# Recognition of ribosome-binding factor A by a helical minibinder

The target is ribosome-binding factor A from Polyangiaceae, a bacterial protein that assists maturation of the small ribosomal subunit.

Target sequence: MSGAVKRSSRVSERLREELSALLRGLNDPRVVGALVTRVEMPDDLQSAKVFVRRELGPGDEKDRRDLIKGLQAASGKLRREAGQALGLRYSPELRFFYDDAQEAVTRVEELLQEIKRDESGKPS

The site spans a patch of β-sheet, a neighboring helix and the long C-terminal helix. The binder is a helical miniprotein of 74 residues.

Starting binder: SREELIERAKALIRIIRNSFDDPAVANQANNEVDDVLMELGMYKEADEVYEIVLNYKSKASFIEGLEAVLKRIQ

Predicted complex (target, then binder):
Amino acid sequence: MSGAVKRSSRVSERLREELSALLRGLNDPRVVGALVTRVEMPDDLQSAKVFVRRELGPGDEKDRRDLIKGLQAASGKLRREAGQALGLRYSPELRFFYDDAQEAVTRVEELLQEIKRDESGKPS
Amino acid sequence: SREELIERAKALIRIIRNSFDDPAVANQANNEVDDVLMELGMYKEADEVYEIVLNYKSKASFIEGLEAVLKRIQ
Repeated sequence: MSGAVKRSSRVSERLREELSALLRGLNDPRVVGALVTRVEMPDDLQSAKVFVRRELGPGDEKDRRDLIKGLQAASGKLRREAGQALGLRYSPELRFFYDDAQEAVTRVEELLQEIKRDESGKPS
Repeated sequence: SREELIERAKALIRIIRNSFDDPAVANQANNEVDDVLMELGMYKEADEVYEIVLNYKSKASFIEGLEAVLKRIQ
């Protein structure tokens, strides 16, 4: 595809906006203070990764898992309502992830490089 | 290439398995492996890893579940 804005990027941004609004109407105490930070969709638009965090700073692991469990429990409702709002014929499956700090991203990359070197038997 | 993606998926799952006590690393690696498994068309395995990380009952089941997925990825 050329340099035109992909449909997946346009749909992702609209989905982020709609999910942000819909999350505030949920009654599950596990999702209190949830903020949608970004949405990623593959080009086929069949699924969406929804990144979230808590408004009041980082929680412990239980708080983070409870947030994701609550959102996954609501995912059928959320996908249907968001799909209707965006006019989608078939709503994408939603998968929620906590939006971790940049340090975790860097650490995973370091670990990947260590594993790659060990498995190849070659010093990097 | 598909072989490189398979090796990357396996490496990420090993990171998750080894990170039971480091939830931020486990969660980030889980996010990254989801992308790789989806690109490989391994949707069942992506679901399994996601469910294990989200809903494990014990450290043993977390590790055993992830090892079972690793054995099936070839």

At the outset, binder helix 1 lies against the target's Leu111, Leu112 and Ile115. Helix 2 runs from the target's Val108 to its Phe97, Lys49 and Arg95, and helix 3 reaches the target's Arg65, Ile68 and Gln72. Every structure and outcome here is computed, and none is confirmed by experiment. Each mutant is made from the current lead, the best design so far, and compared with it.

1. According to the structural model, changing Asn30 to His greatly increases binding. Asn30 only grazes the target's Phe97, whereas the histidine ring packs against it. Nearby, binder Asn27 and Asn31 gain hydrogen bonds to the backbone of target Tyr98, and Asn27 also bonds to target Asp100, while Asn31 releases target Lys49. The larger ring seems to settle helix 2 along the strand. This mutant becomes the current lead.

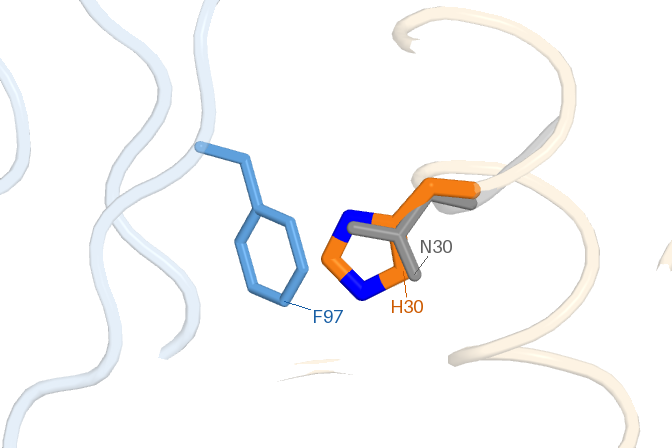
Asn30 to His beside target Phe97, with the old side chain gray, the new one orange and target residues blue. These views use one predicted model apiece and draw its polar contacts as dashes; the text counts only contacts that most of the models share.

2. With Ser1 to Gly and Asp34 to His, the mutant is predicted to bind much worse than the current lead. Position 1 has no lasting contact in either form. Asp34 forms salt bridges with the target's Lys49 and Arg95, while histidine merely packs against Lys49 and Phe97. Lost charge pairing is the likely cost.

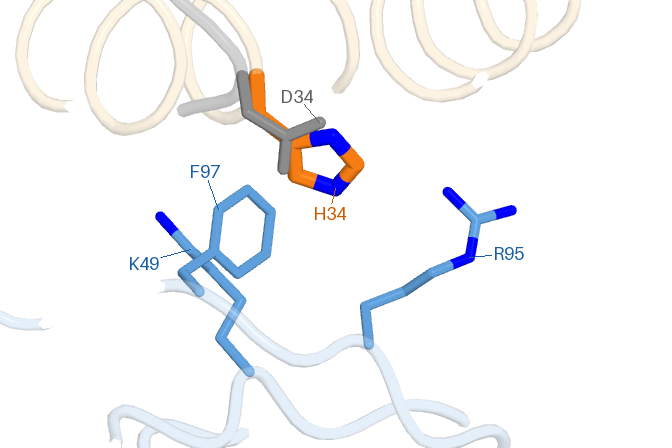
Asp34 to His with target Lys49, Arg95 and Phe97.

3. The mutant carrying Asp34 to His alone is expected to bind the target much worse. The same salt bridges disappear, so this edit suffices to explain the previous result. In this setting, a largely neutral ring appears to be a poor substitute for a carboxylate between positive side chains.

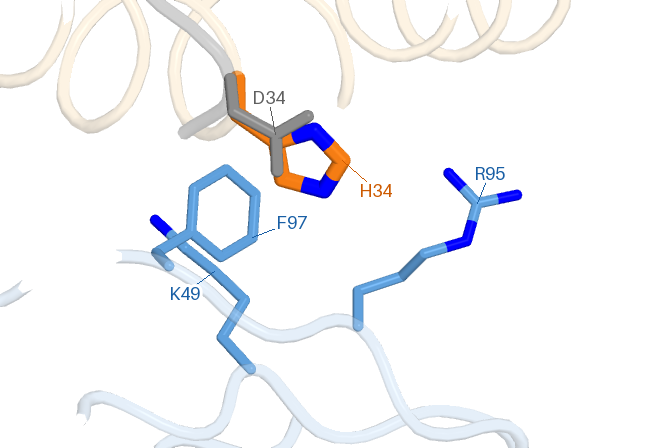
Asp34 to His as a single edit, with target Lys49, Arg95 and Phe97.

4. In the model, combining Leu12 to Pro, Ala24 to Met, Asn31 to His and Tyr56 to Met sharply decreases binding. No reliable bound arrangement emerges. In the lead, Leu12 rests on the target's Leu112, Asn31 bonds to the backbone of its Tyr98, and Tyr56 bonds to its Glu61 and Arg65. Proline may disrupt helix 1, but its share cannot be separated.

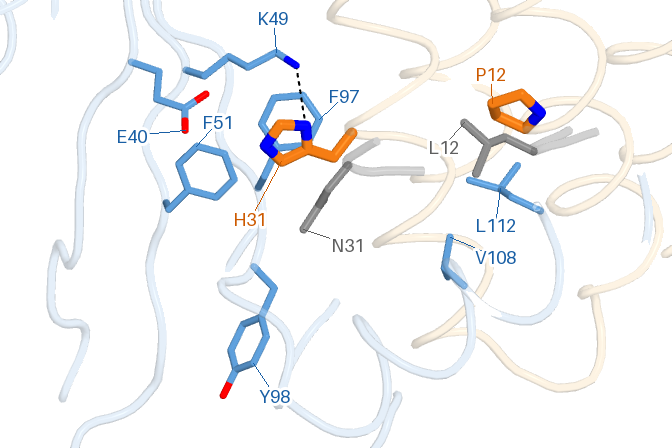
Asn31 to His and Leu12 to Pro, with target residues including Phe97, Tyr98 and Leu112.

5. Relative to the current lead, Asn27 to Ile with Asp34 to Gln is predicted to bind much worse. The model cannot place this binder with confidence. Isoleucine cannot reproduce the hydrogen bonds of Asn27 to the target's Tyr98 and Asp100, and glutamine lacks the charge that pairs with its Lys49 and Arg95. Either loss could matter.

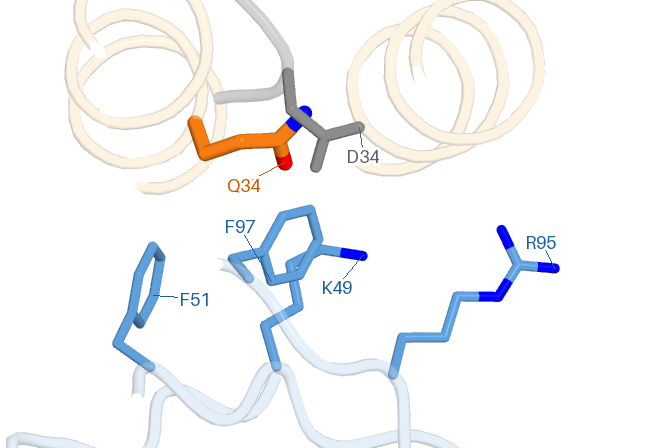
Asp34 to Gln with target Lys49, Phe51, Arg95 and Phe97.

6. The mutant with Ala24 to Arg, Asn27 to Val, Ala29 to Glu and Leu54 to Met is expected to bind much worse. Its position on the target is uncertain. Valine removes the polar side chain at 27, and glutamate puts a charge where Ala29 meets the target's nonpolar Val108. Both are plausible causes, although the edit to Leu54, which lies on the target's Ile68 and Lys69, may contribute.

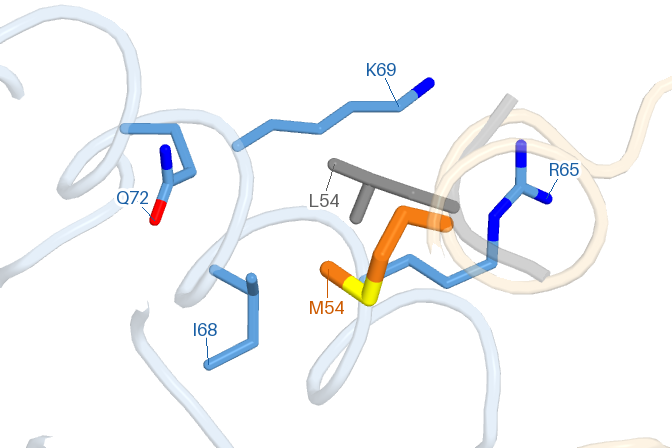
Leu54 to Met, laid onto the lead's pose, with target Arg65, Ile68, Lys69 and Gln72.

7. According to the model, Leu12 to Met, Ile15 to Asp, Ala24 to Asn and Asn27 to Asp together greatly decrease binding. The binder shifts, and Asn24 gains a hydrogen bond and Asp27 a salt bridge with the target's Arg64. However, Asp27 lacks the old bonds to target Tyr98 and Asp100, and positions 12 and 15 leave the target's C-terminal helix. Aspartate presumably fits poorly against the leucines and isoleucine there.

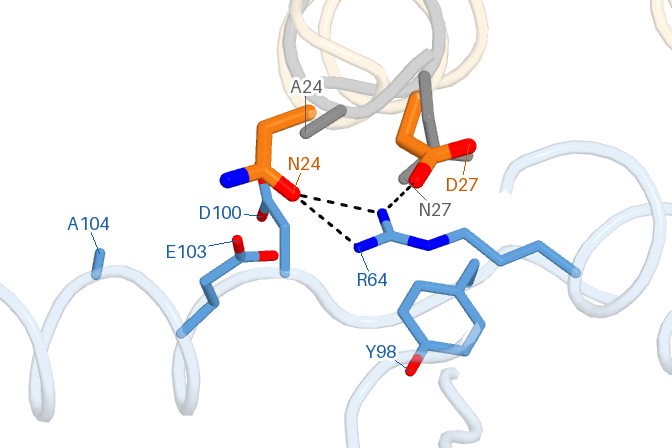
Asn27 to Asp and Ala24 to Asn, with target residues including Arg64, Tyr98 and Asp100.

8. Compared with the current lead, Ile15 to Leu with Ala24 to Leu is predicted to bind much worse. Leu15 keeps the target's Leu111 and Leu112 but exchanges Ile115 for Val108, and binder Ala11 also loses Ile115. Leu24, like alanine, hardly reaches the target, and binder Asn31 loses its bond to the backbone of target Tyr98. Shape may matter at 15 as well as hydrophobicity, though neither edit is tested alone.

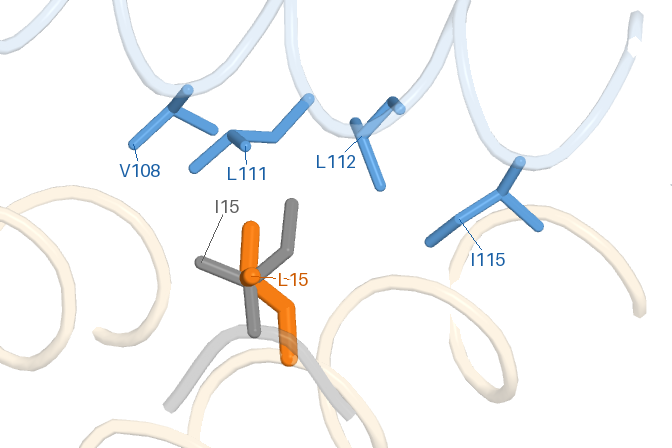
Ile15 to Leu with target Val108, Leu111, Leu112 and Ile115.

9. The mutant with Leu12 to Phe, Ala29 to Lys, Asn31 to Gln and Tyr50 to Asn is expected to bind much worse. Gln31 preserves the contacts of asparagine, but Phe12 and Lys29 lose the target's Leu112 and Val108. Tyr50 packs on the target's Gln72, Arg95 and Phe97 and hydrogen-bonds to Gln72 and the Phe96 backbone. Asparagine, seemingly too short for this role, only brushes Arg95.

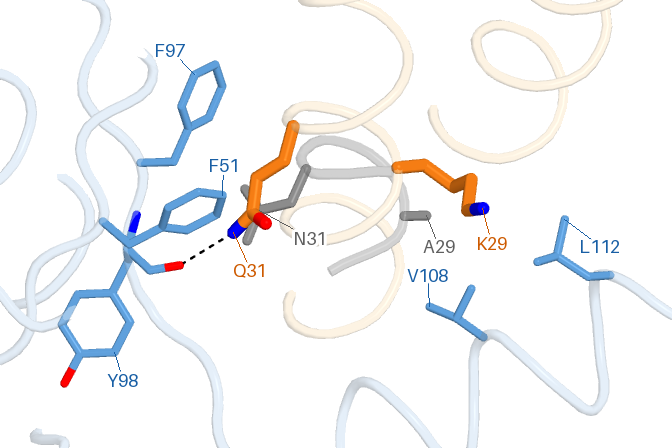
Asn31 to Gln and Ala29 to Lys, with target residues including Phe97, Tyr98 and Val108.

10. In the structural model, Ala24 to Glu with Asn55 to Asp decreases binding. Glu24 gains a salt bridge with the target's Arg107, and Asp55 with its Lys69. Yet Glu24 also sits near the target's negative Asp100, binder Asn31 loses the backbone of target Tyr98, and binder Asp34 loses its pairing with target Lys49. Repulsion and these losses apparently outweigh the new charge pairs.

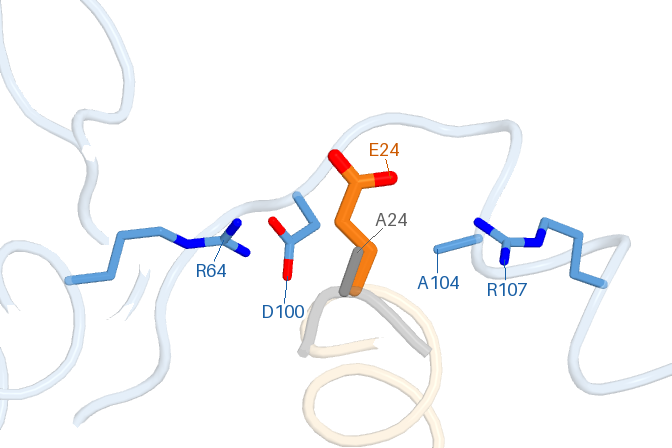
Ala24 to Glu with target Arg64, Asp100, Ala104 and Arg107.

11. Against the current lead, Leu12 to Gln with Val53 to Leu is predicted to bind much worse. Position 53 just skims the target's Arg65 in both forms. Gln12 gives up the target's Leu112, while binder Ala11 loses target Ile115 and binder Arg14 loses its salt bridge with target Glu119. A polar residue at 12 likely loosens helix 1 from this nonpolar surface.

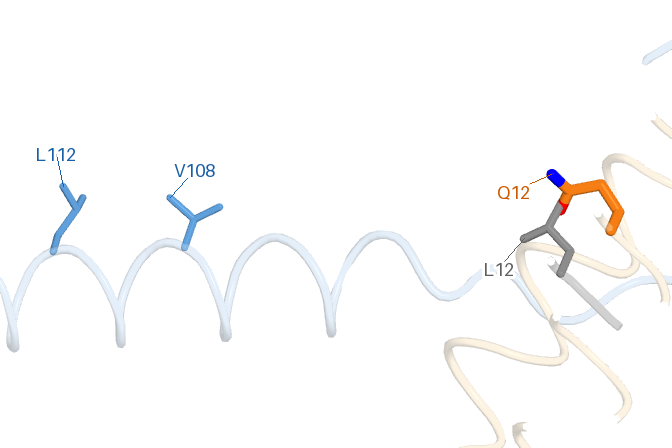
Leu12 to Gln with target Val108 and Leu112.

12. The mutant with Asp34 to His, Asp35 to Ser, Glu45 to Leu and Ala60 to Glu is expected to bind the target better. His34 again forfeits the salt bridges but stays on the target's Phe97. Asp35 pairs with the target's Lys49 while lying close to its negative Glu40, and serine keeps a hydrogen bond to Lys49 without that repulsion. Positions 45 and 60 make no lasting contact. Since His34 alone is predicted to hurt, its companions evidently change the balance, with Ser35 a plausible but unproven cause. All four edits pass into the new lead.

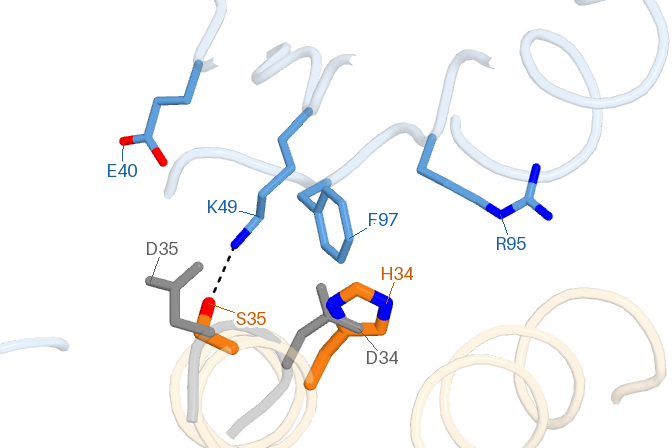
Asp34 to His and Asp35 to Ser, with target Glu40, Lys49, Arg95 and Phe97.

13. According to the model, Ile15 to His, Gln28 to Asp, Glu32 to Asp and Tyr56 to Leu together sharply decrease binding. No dependable complex is obtained. In the lead, Ile15 covers the target's Leu111, Leu112 and Ile115, and Gln28 lies along its Ala104, Val105 and Val108. A polar ring and a short carboxylate probably suit these nonpolar patches poorly.

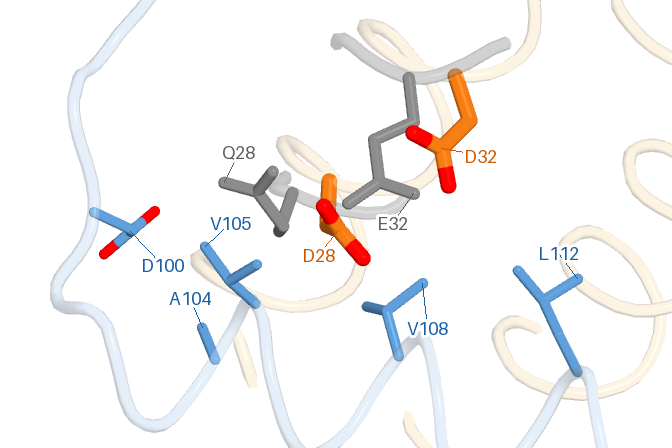
Gln28 to Asp and Glu32 to Asp, laid onto the lead's pose, with target residues including Ala104, Val105 and Val108.

14. Relative to the current lead, Ala29 to Tyr with Tyr56 to Asp is predicted to bind much worse. Again the placement is unreliable. Tyrosine may be too bulky where Ala29 meets the target's Val108, and aspartate removes the ring resting on its Arg65. The two effects cannot be told apart.

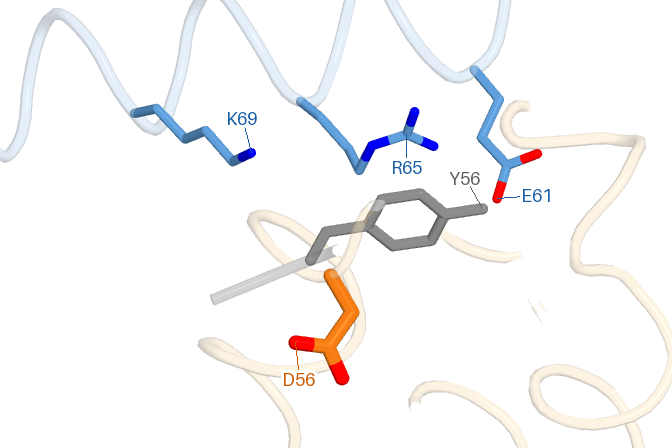
Tyr56 to Asp, laid onto the lead's pose, with target Glu61, Arg65 and Lys69.

15. The mutant with Phe20 to Met, Ala24 to Met, Val53 to Asn and Leu54 to Val is expected to bind about equally well. Position 20 loses a marginal contact with the target's Glu61, and Met24 packs on its Asp100, Glu103 and Ala104. Asn53 hydrogen-bonds to the target's Arg65, while Val54 keeps Lys69 and Gln72 and adds Ile68. These positions seem tolerant, but the added contacts bring no predicted gain, and the lead is unchanged.

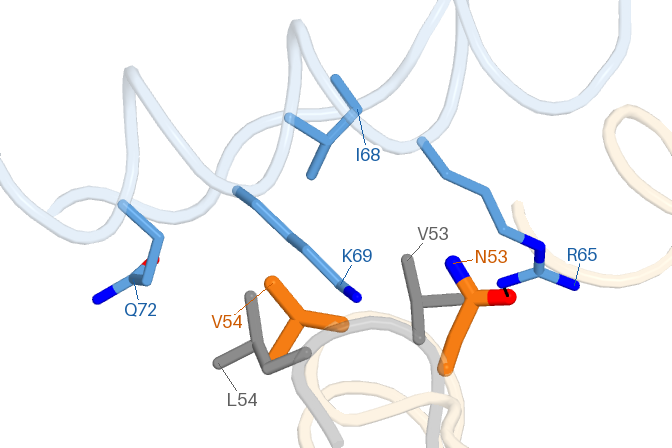
Leu54 to Val and Val53 to Asn, with target Arg65, Ile68, Lys69 and Gln72.

16. In the model, Val25 to Trp, Gln28 to Trp, Tyr50 to Ser and Tyr56 to Asp together greatly decrease binding. The binder finds no convincing position. The tryptophans may crowd the target's C-terminal helix near Arg107 and Val108, while serine and aspartate remove the aromatic rings that meet its Phe97 and Arg65.

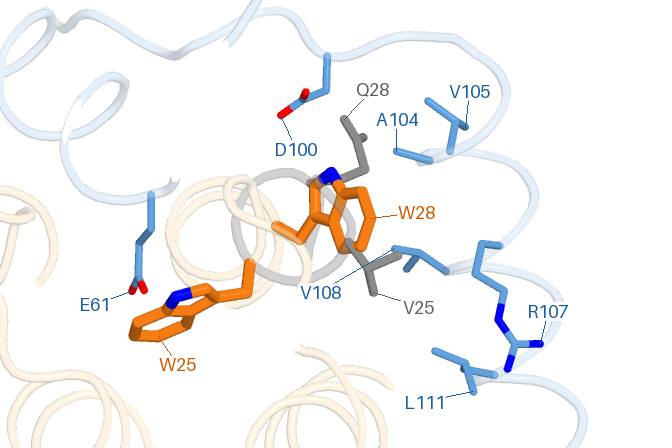
Gln28 to Trp and Val25 to Trp, laid onto the lead's pose, with target residues including Ala104, Arg107 and Val108.

17. Compared with the current lead, Asn27 to Tyr with Gln28 to Phe is predicted to bind worse. Tyr27 bonds to the target's Glu61 in place of its Tyr98 and Asp100. Phe28 spreads over more of the target, reaching Asp100 and Ala101, but binder Ala29 loses target Val108. Broader packing apparently does not repay the lost hydrogen bonds and close fit.

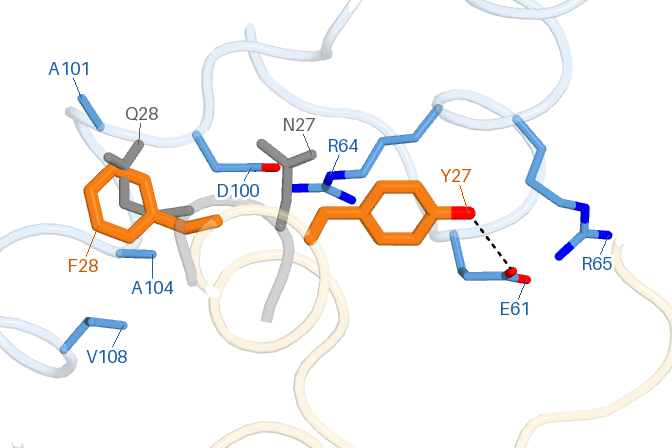
Gln28 to Phe and Asn27 to Tyr, with target residues including Glu61, Asp100, Ala104 and Val108.

18. The mutant with Glu51 to Gln and Arg72 to Lys is expected to bind the target better. Neither binder position has a lasting target contact before or after. Binder His34 gains a hydrogen bond to the target's Arg95, but the contacts do not show how the edits produce this. Both are carried into the new lead.

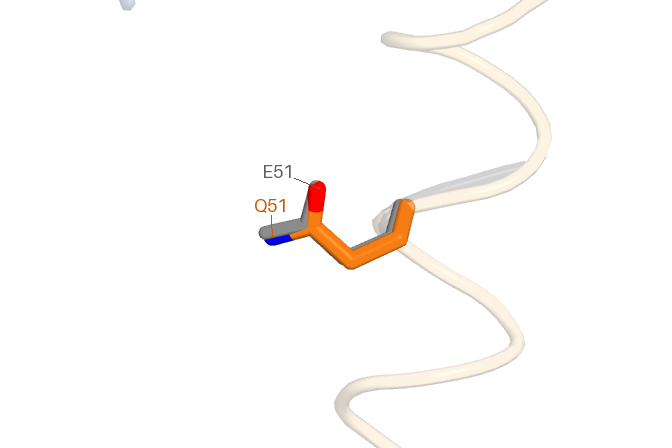
Glu51 to Gln, with no target residue close enough to be drawn.

19. According to the structural model, Ala24 to Glu, His34 to Asp, Val53 to Ala and Lys59 to Ser together greatly decrease binding. Asp34 recovers the salt bridges with the target's Lys49 and Arg95, but Glu24 again approaches its negative Asp100. Ala53 largely withdraws from target Arg65, binder Tyr50 loses target Ile68, and binder Leu54 loses target Gln72. Position 59 stays out of contact. Repulsion and looser helix 3 packing may be responsible, and the restored salt bridges do not rescue this combination.

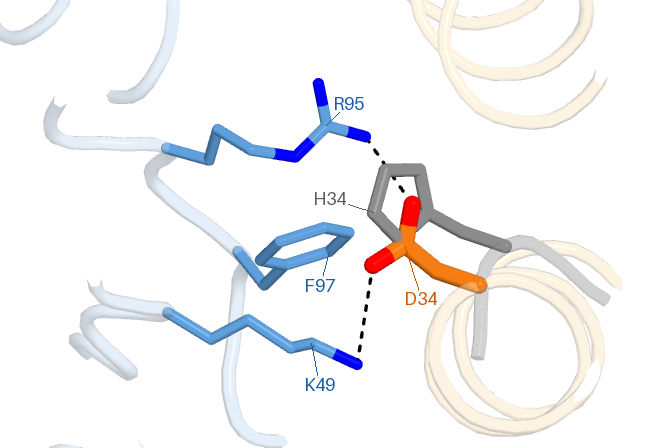
His34 to Asp with target Lys49, Arg95 and Phe97.

The best design overall is mutant 18, which is predicted to bind far better than the starting binder. It carries Asn30 to His, Asp34 to His, Asp35 to Ser, Glu45 to Leu, Glu51 to Gln, Ala60 to Glu and Arg72 to Lys.

Final binder: SREELIERAKALIRIIRNSFDDPAVANQAHNEVHSVLMELGMYKLADEVYQIVLNYKSKESFIEGLEAVLKKIQ

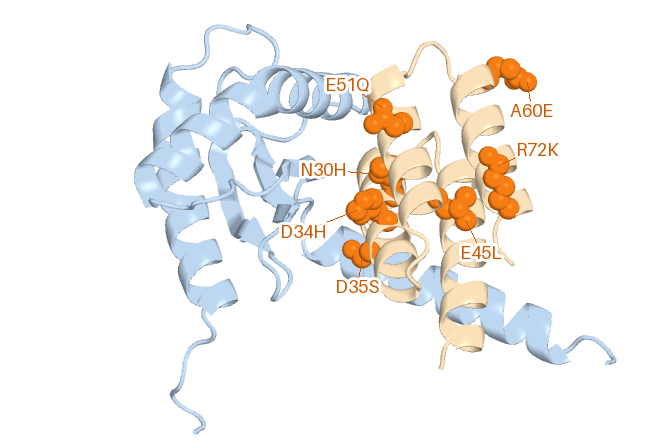
The final complex, with the target pale blue, the binder pale orange and side chains that differ from the start as orange spheres.

Against the target's C-terminal helix, the predictions favor binder Leu12 and Ile15 on Leu111, Leu112 and Ile115, with the slender Gln28 and small Ala29 beside Val108. Along the sheet, they favor binder Asn27 and Asn31 hydrogen-bonded to the backbone of target Tyr98, and Tyr50 spanning the target's Ile68, Gln72 and Phe97. Histidine at 30, introduced beside target Phe97, is the only predicted gain traced to a single edit. Near the target's Lys49 and Arg95, the preference depends on context: binder Asp34 is favored while Asp35 is present, whereas the best design pairs His34 with Ser35.

The predictions disfavor polar or charged residues at 12 and 15, bulk or charge at 28 and 29, loss of Asn27 or Tyr50, and an acidic residue at 24 near target Asp100. These warnings come from combined edits, so each is an inference.